Engineer: The surface in question is a mostly helical face of the 30S ribosomal protein S30 from unclassified Gammaproteobacteria, and the binder covering it is a nanobody.

The target sequence is: MLIAIQSRGFSLTPALRAYVQNRLGFTLTRGADRVRRIDVRLSDVNGPRGGDDKRCLIVVKLQGLANVVIEDTQSDLYTAIDRAAARAGRTLKRRLTLLTTVRRSNSVPHVDQGAAGL

The starting nanobody is: EVQLQASGGGLVQAGGSLRLSCAASRSLSSLLFVGWYRQAPGKQRELVASISFHGITDYPDSVKGRFAISRDNAENTVYLQMNSLKPEDTAVYYCNTFDFSGQNFWGQGTQVTVSS

Predicted complex (target, then binder):
Amino acid sequence: MLIAIQSRGFSLTPALRAYVQNRLGFTLTRGADRVRRIDVRLSDVNGPRGGDDKRCLIVVKLQGLANVVIEDTQSDLYTAIDRAAARAGRTLKRRLTLLTTVRRSNSVPHVDQGAAGL
Amino acid sequence: EVQLQASGGGLVQAGGSLRLSCAASRSLSSLLFVGWYRQAPGKQRELVASISFHGITDYPDSVKGRFAISRDNAENTVYLQMNSLKPEDTAVYYCNTFDFSGQNFWGQGTQVTVSS
Repeated sequence: MLIAIQSRGFSLTPALRAYVQNRLGFTLTRGADRVRRIDVRLSDVNGPRGGDDKRCLIVVKLQGLANVVIEDTQSDLYTAIDRAAARAGRTLKRRLTLLTTVRRSNSVPHVDQGAAGL
Repeated sequence: EVQLQASGGGLVQAGGSLRLSCAASRSLSSLLFVGWYRQAPGKQRELVASISFHGITDYPDSVKGRFAISRDNAENTVYLQMNSLKPEDTAVYYCNTFDFSGQNFWGQGTQVTVSS
């Protein structure tokens, strides 16, 4: 699984790289056969003005499915990474669960034209 | 600069449990995350559990639901509870950390052997 990390407005430190790789390496392994790559962009939106100005954008590029795109902005970059990663993992799990449910529900009225499907 | 001491390994039958400990020489609040890795003979080292400075835990599917990572800040110790052990869990287990400067530190390994 390929994780590409970019930063804008500051240097990508070894600690930030290690943290992103650690958090995403686990979070997205469930769909590894469907995940083509993960793009992560870290930015400082407001600079020295403070507030919620640290942004984490995660794009999970999937084979045969729409991308998962998550953006989270916090006052702390590590918190933005944590929240974005958790949301990406939940969204991916939900999409993969729906695919599994559709495949397993062939005996349920899955073409569910009122169980009239043929 | 950070010393990690892993302990708690041993021999256990399949289906059994072990608890590993990783004692850190520095406050856990100064560490970015602590991870547990394992390496079986002839295999690559693989990450099996992680706990971040925020307390967020992560696991690969191969151990999810069987392994639980936790920490005790008062004792500067991270634990790995391993339940429902299988022969394929046999490996040397290592703890690892990064500090907030991004420096990487490894502990000595502890052997876990699961007999069938």

What does this face offer?

Analyst: The target presents small Ala15 and Ala18, aromatic Tyr19, Phe26 and Tyr78, polar Asn22, basic Arg23 and Arg30, and acidic Asp82. Structures and outcomes here all come from computation, with nothing measured. Numbering runs sequentially along each chain, without an antibody scheme. Mutations are always in the binder, and each mutant is built on and compared with the incumbent, the best design so far.

Engineer: Is binding gained or reduced with Phe33Ile, Phe53Arg, Asp58Leu and Gly102Asp together?

Analyst: Greatly reduced, by prediction, and no reliable complex emerges. In the incumbent, CDR1's Phe33 lies against target Ala18, Tyr19 and Asn22, while CDR2's Phe53 meets target Tyr19 and Tyr78. Binder Asp58 forms a salt bridge with target Arg23, and Gly102 grazes target Pro14 and Ala15. Two rings and a charge pair go at once, so no single mutation can be blamed.

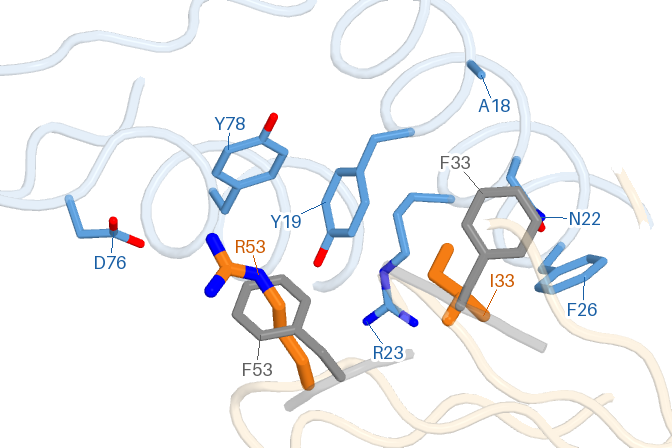
Phe33Ile and Phe53Arg near target Tyr19, Asn22 and Tyr78, with old side chains gray, new ones orange and target residues blue. Here and below, any dashes link polar atoms that lie close in one sampled model; the description keeps to bonds found in a majority of the models.

Engineer: Is the Phe98Val mutant a stronger binder than the incumbent?

Analyst: Yes, it is predicted to be stronger, and becomes the incumbent. In CDR3, phenylalanine rests against target Ala18, whereas valine only brushes it, and binder Ser52 gains a hydrogen bond to target Tyr19. Less bulk may let the nanobody settle more comfortably.

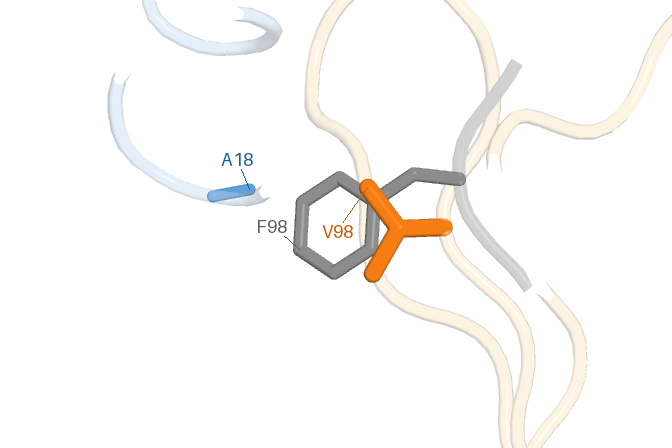
Phe98Val beside target Ala18.

Engineer: Would you keep Tyr59Phe or drop it?

Analyst: Either way; predicted binding hardly shifts, so the incumbent stands. Both rings at this CDR2 position only skim target Phe26, suggesting that the hydroxyl contributes little.

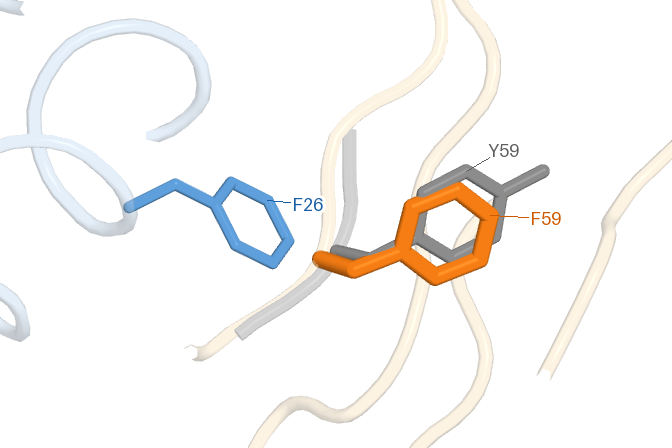
Tyr59Phe beside target Phe26.

Engineer: Is the nanobody a worse binder after Phe100Leu?

Analyst: Yes, it is expected to bind far worse, with no dependable placement on the target. CDR3's Phe100 has only glancing contact with target Ala15 and Tyr78, which doesn't explain so large a loss. The ring might support the loop's shape.

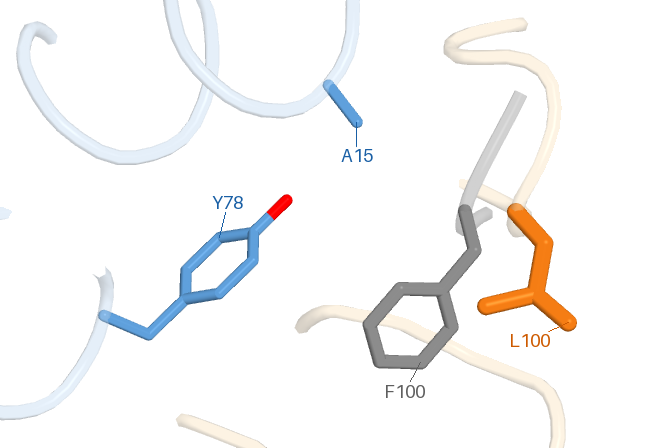
Phe100Leu laid onto the incumbent's pose, near target Ala15 and Tyr78.

Engineer: Do Leu32Lys, Ser50Tyr, Asp58Asn and Tyr59Phe together make it stick better?

Analyst: No, they make modelled binding much worse and leave its position uncertain. In the incumbent, Leu32 sits against target Ala15, Tyr19 and Tyr78, Ser50 hydrogen-bonds to target Asn22, and Asp58 pairs with target Arg23. Tyr59Phe is neutral alone, so suspicion falls on the added charge, the added bulk or the lost charge.

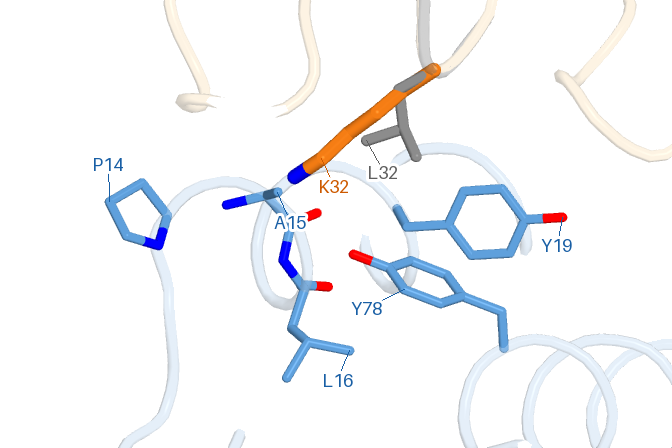
Leu32Lys laid onto the incumbent's pose, near target Ala15, Tyr19 and Tyr78.

Engineer: Does Leu32Lys by itself weaken or strengthen the association?

Analyst: It weakens the predicted association sharply, again without a credible complex. This CDR1 leucine occupies a largely nonpolar patch formed by target Ala15, Tyr19 and Tyr78, where burying a charge is probably costly. It could account for the previous result, though that doesn't clear the other mutations.

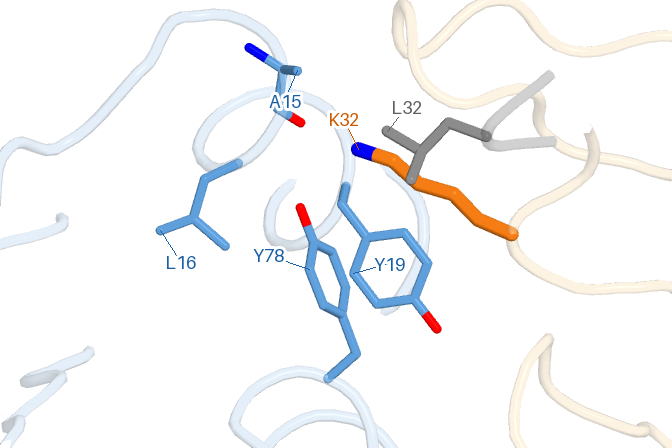
Leu32Lys near target Ala15, Leu16, Tyr19 and Tyr78.

Engineer: Is binding gained or reduced with Ser52Tyr?

Analyst: Gained, in the prediction, so this mutant takes over as incumbent. The CDR2 serine touches and hydrogen-bonds to target Tyr19. Tyrosine gives up that bond but spans target Tyr19 and Arg23 and hydrogen-bonds to Asn22, apparently filling available space. Binder His54 now bonds to target Tyr19 while leaving Tyr78, and binder Leu47 and Val98 close in on target Gly25 and Ala18, respectively.

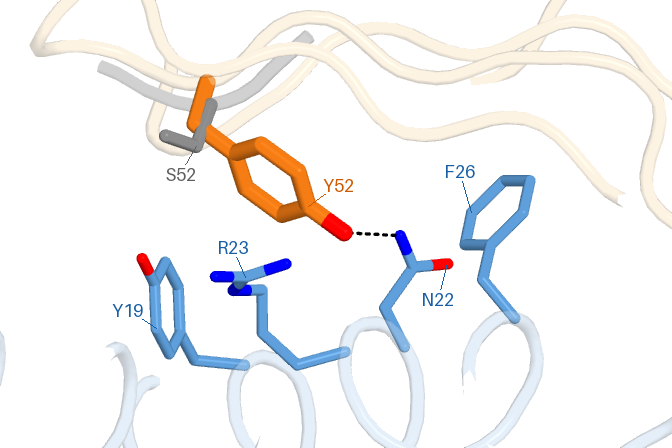
Ser52Tyr among target Tyr19, Asn22, Arg23 and Phe26.

Engineer: Is the Asp58Leu mutant a stronger binder than the incumbent?

Analyst: No, it is predicted to be much weaker. Leucine at this CDR2 position keeps contact with target Arg23 and Phe26, but cannot form aspartate's salt bridge to the arginine. Binder Leu47 also loses target Gly25, while Tyr52 draws closer to target Asn22. Nonpolar contact seems a poor substitute for the charge pair.

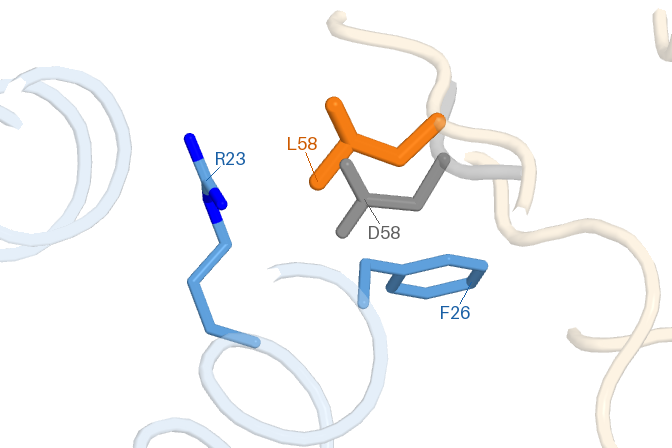
Asp58Leu beside target Arg23 and Phe26.

Engineer: Would you keep Gly102Leu or drop it?

Analyst: Drop it; predicted binding suffers badly and no trustworthy arrangement appears. The CDR3 glycine just reaches target Pro14 and Ala15. Leucine may crowd that helix, or the loop may need a backbone shape that glycine adopts more easily.

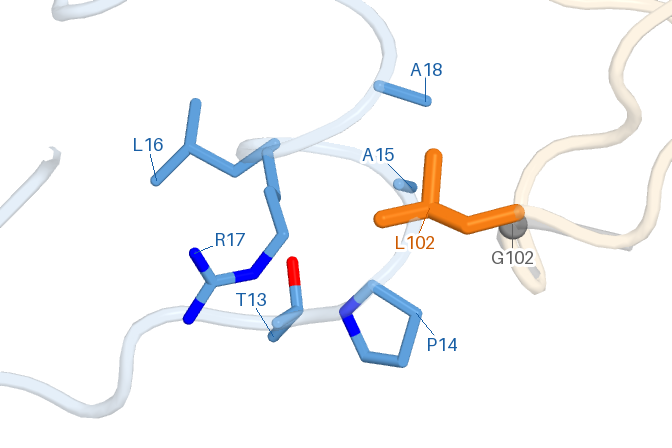
Gly102Leu laid onto the incumbent's pose, near target Pro14, Ala15 and Ala18.

Engineer: Is the nanobody a worse binder after His54Asp?

Analyst: Yes, far worse by prediction, with the complex unresolved. The CDR2 histidine hydrogen-bonds to target Tyr19 and Asp82. Aspartate would put a negative charge beside that target carboxylate, probably replacing a bond with repulsion.

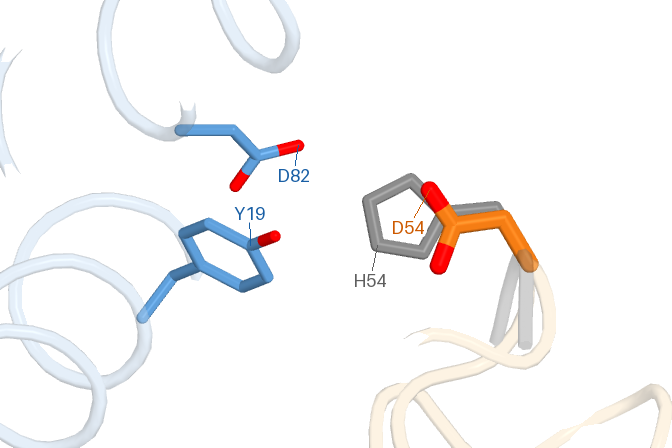
His54Asp laid onto the incumbent's pose, near target Tyr19 and Asp82.

Engineer: Do Tyr52Arg, Ile56Asn, Asp58Thr and Gly102Ala together improve the grip?

Analyst: No, computed binding falls steeply, and the nanobody finds no convincing seat. The mutant loses Tyr52's ring against target Tyr19 and Arg23, Ile56's nonpolar contact with target Asp82, and Asp58's salt bridge, while adding a methyl near target Pro14. Binder Arg52 might also repel target Arg23, but these effects cannot be separated.

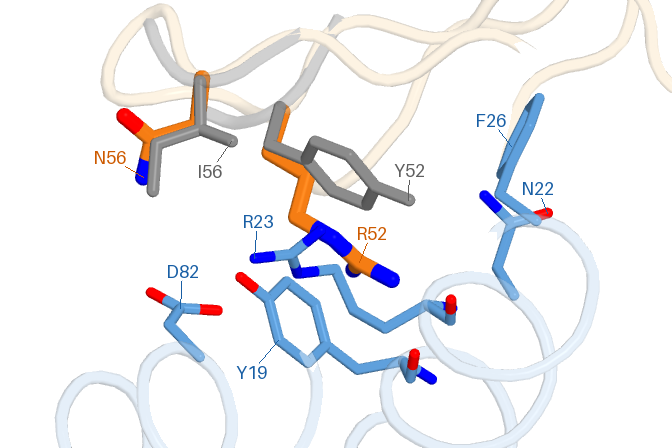
Tyr52Arg and Ile56Asn laid onto the incumbent's pose, near target Tyr19, Arg23 and Asp82.

Engineer: Does Leu32Tyr weaken or strengthen the association?

Analyst: It is predicted to weaken it greatly, leaving no reliable bound structure. Leucine fits against target Ala15, Tyr19 and Tyr78, and tyrosine is larger and stiffer, with a polar tip. Taken with lysine, this suggests the patch prefers a compact aliphatic side chain.

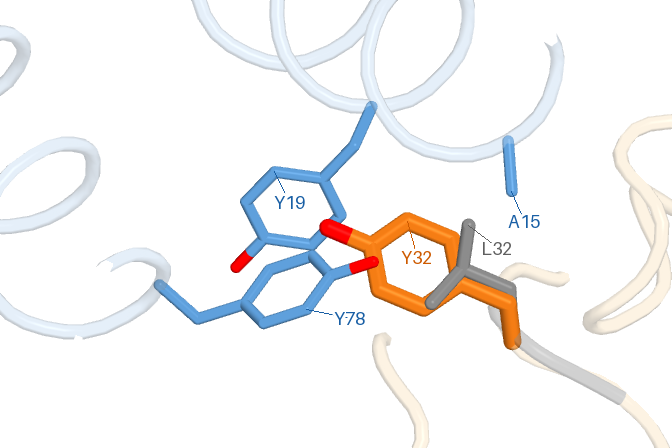
Leu32Tyr laid onto the incumbent's pose, near target Ala15, Tyr19 and Tyr78.

Engineer: Is binding gained or reduced with Asp58Trp?

Analyst: Much reduced, as modelled, and the binding geometry becomes uncertain. Tryptophan might seem suited to target Phe26, but like leucine it removes the salt bridge to target Arg23. Its bulk may add crowding.

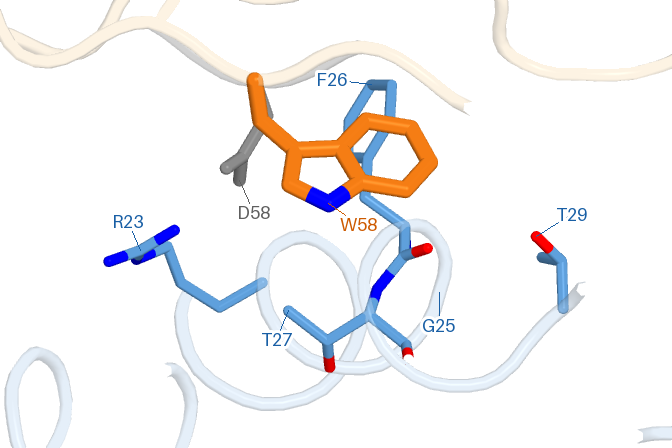
Asp58Trp laid onto the incumbent's pose, near target Arg23 and Phe26.

Engineer: Is the Ser101Ile mutant a stronger binder than the incumbent?

Analyst: No, the two are predicted to be about equivalent, and the incumbent stays. Serine and isoleucine at this CDR3 position both merely graze target Pro14 and Ala15, so the extra nonpolar surface presumably finds little to cover.

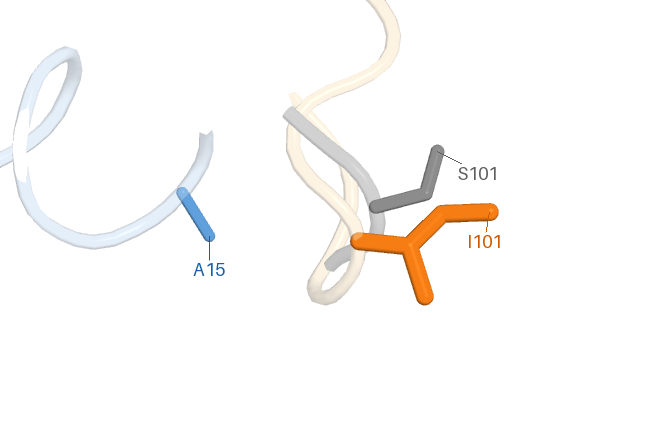
Ser101Ile near target Ala15.

Engineer: Would you keep Ser50Gly or drop it?

Analyst: Drop it; expected binding suffers heavily. The CDR2 serine hydrogen-bonds to target Asn22 and touches Phe26, whereas glycine keeps only a faint Phe26 contact. Binder Tyr52 swaps its bond to target Asn22 for one to the Arg23 backbone, and binder Phe33 loses target Ala18 and Tyr19. One small side chain seems to organize several neighbors.

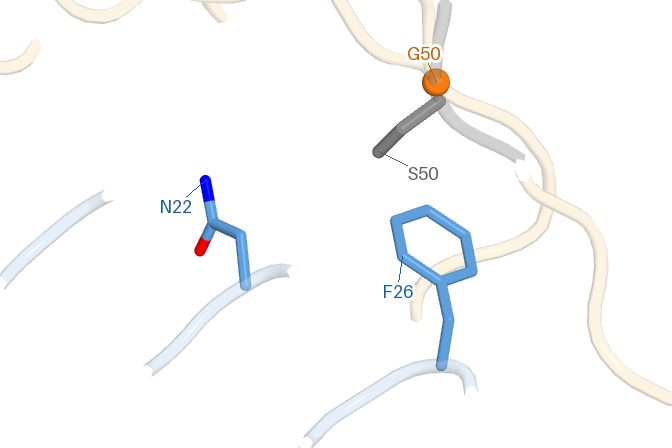
Ser50Gly beside target Asn22 and Phe26.

Engineer: Is the nanobody a worse binder after Ser101Ala?

Analyst: No, it is predicted to bind about the same, so the incumbent is unchanged. Alanine stays on the fringe of target Pro14 and Ala15, as serine does, implying that the hydroxyl is dispensable.

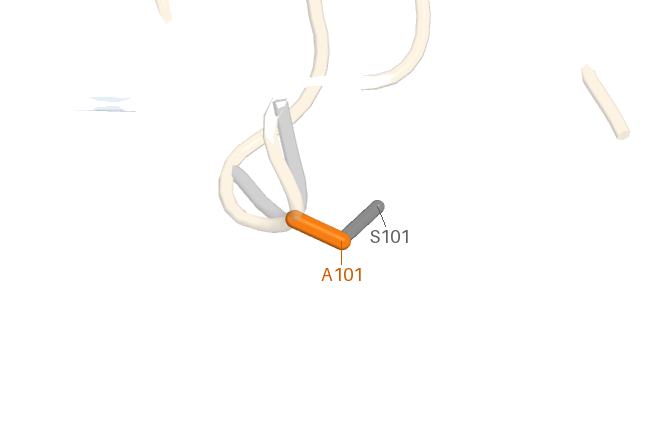
Ser101Ala, with no target residue close enough to draw.

Engineer: Do Tyr52Trp, Ile56Phe, Tyr59Pro and Val98Ile together make it hold better?

Analyst: No, predicted binding is far worse, with no well-defined complex. The mutant enlarges the side chain spanning target Tyr19 and Arg23, the one against target Asp82 and the one against target Ala18. Proline at binder position 59 could also distort the backbone near target Phe26. Crowding and distortion are both plausible, and neither is isolated.

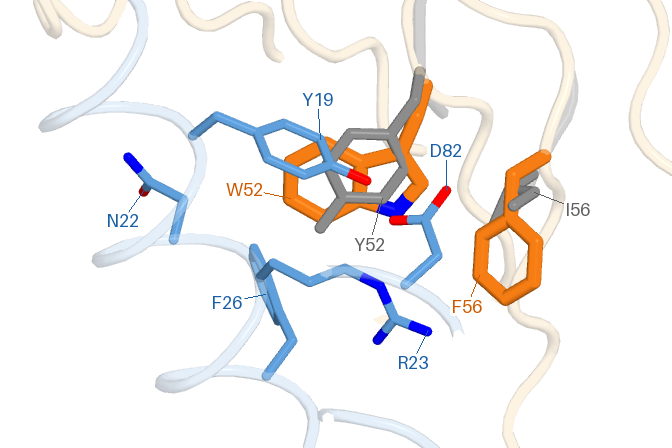
Tyr52Trp and Ile56Phe near target Tyr19, Asn22, Arg23 and Asp82.

Engineer: Do Leu32Val, His54Arg, Ser101Lys and Gln103Arg together weaken or strengthen the association?

Analyst: They strengthen the predicted association, making this mutant the incumbent. Where His54 hydrogen-bonds to target Tyr19 and Asp82, Arg54 forms salt bridges with target Asp76 and Asp82, hydrogen-bonds to Thr79, and lies against Tyr19 and Tyr78. Val32 keeps target Ala15 and Tyr19 but releases Tyr78. Lys101 only brushes target Pro14, and position 103 has no lasting contact before or after.

Nearby, binder Tyr52 adds contact with target Asn22 and a bond to the Arg23 backbone, and binder Asp58 sits closer against target Arg23, although Phe33 loses target Tyr19. Arg54 is the likeliest contributor, given its acidic partners, but no mutant tests it alone.

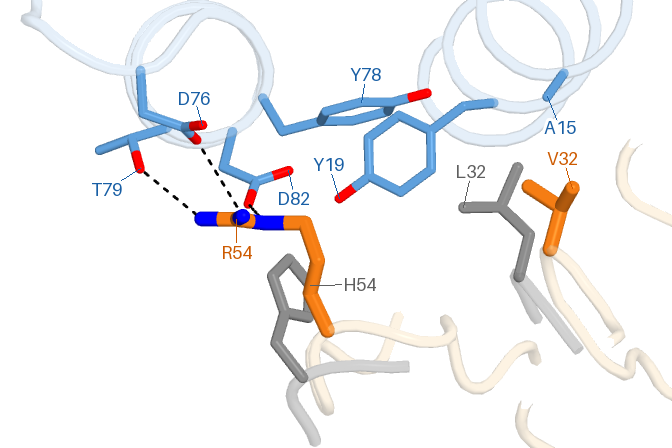
His54Arg and Leu32Val among target Ala15, Tyr19, Asp76, Tyr78, Thr79 and Asp82.

Engineer: Which design is best overall?

Analyst: That one, carrying Leu32Val, Ser52Tyr, His54Arg, Phe98Val, Ser101Lys and Gln103Arg. It is predicted to bind far better than the start, with a confidently modelled interface.

Its sequence is: EVQLQASGGGLVQAGGSLRLSCAASRSLSSLVFVGWYRQAPGKQRELVASIYFRGITDYPDSVKGRFAISRDNAENTVYLQMNSLKPEDTAVYYCNTVDFKGRNFWGQGTQVTVSS

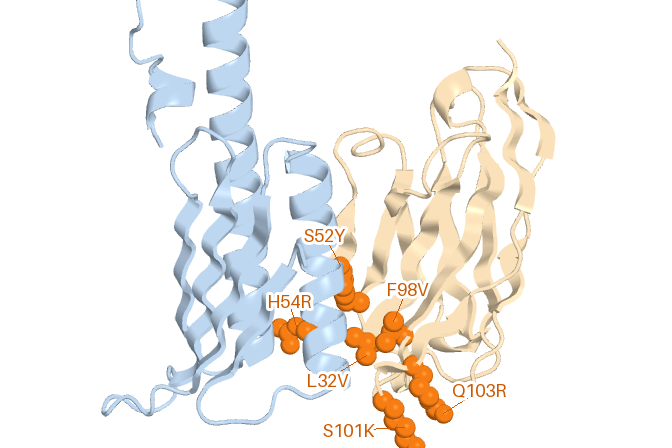
The whole final complex, with the target pale blue, the binder pale orange and side chains that differ from the start as orange spheres.

Engineer: What does this target want from a binder?

Analyst: The predictions favor a CDR2 that matches the target's charges and hydrogen bonds. That means aspartate at binder position 58 for target Arg23, serine at 50 for target Asn22, and tyrosine at 52 across target Tyr19, Asn22 and Arg23. Position 54 appears to want a hydrogen-bond donor, perhaps best a positive one, facing target Asp76 and Asp82.

Around these, they favor compact aliphatic residues at binder positions 32 and 98, near target Ala15 and Ala18, with Phe100 and Gly102 retained. Binder Phe33 and Phe53 supply aromatic contacts, framework Leu47 and Pro60 cover target Phe26, and framework Asp61 pairs with target Arg30, though none is tested alone. Binder position 101 seems tolerant, and 59 accepts either tyrosine or phenylalanine.

The changes to avoid, on these predictions, are lysine or tyrosine at 32, glycine at 50, an acid at 54, a nonpolar replacement at 58, and leucine at 100 or 102.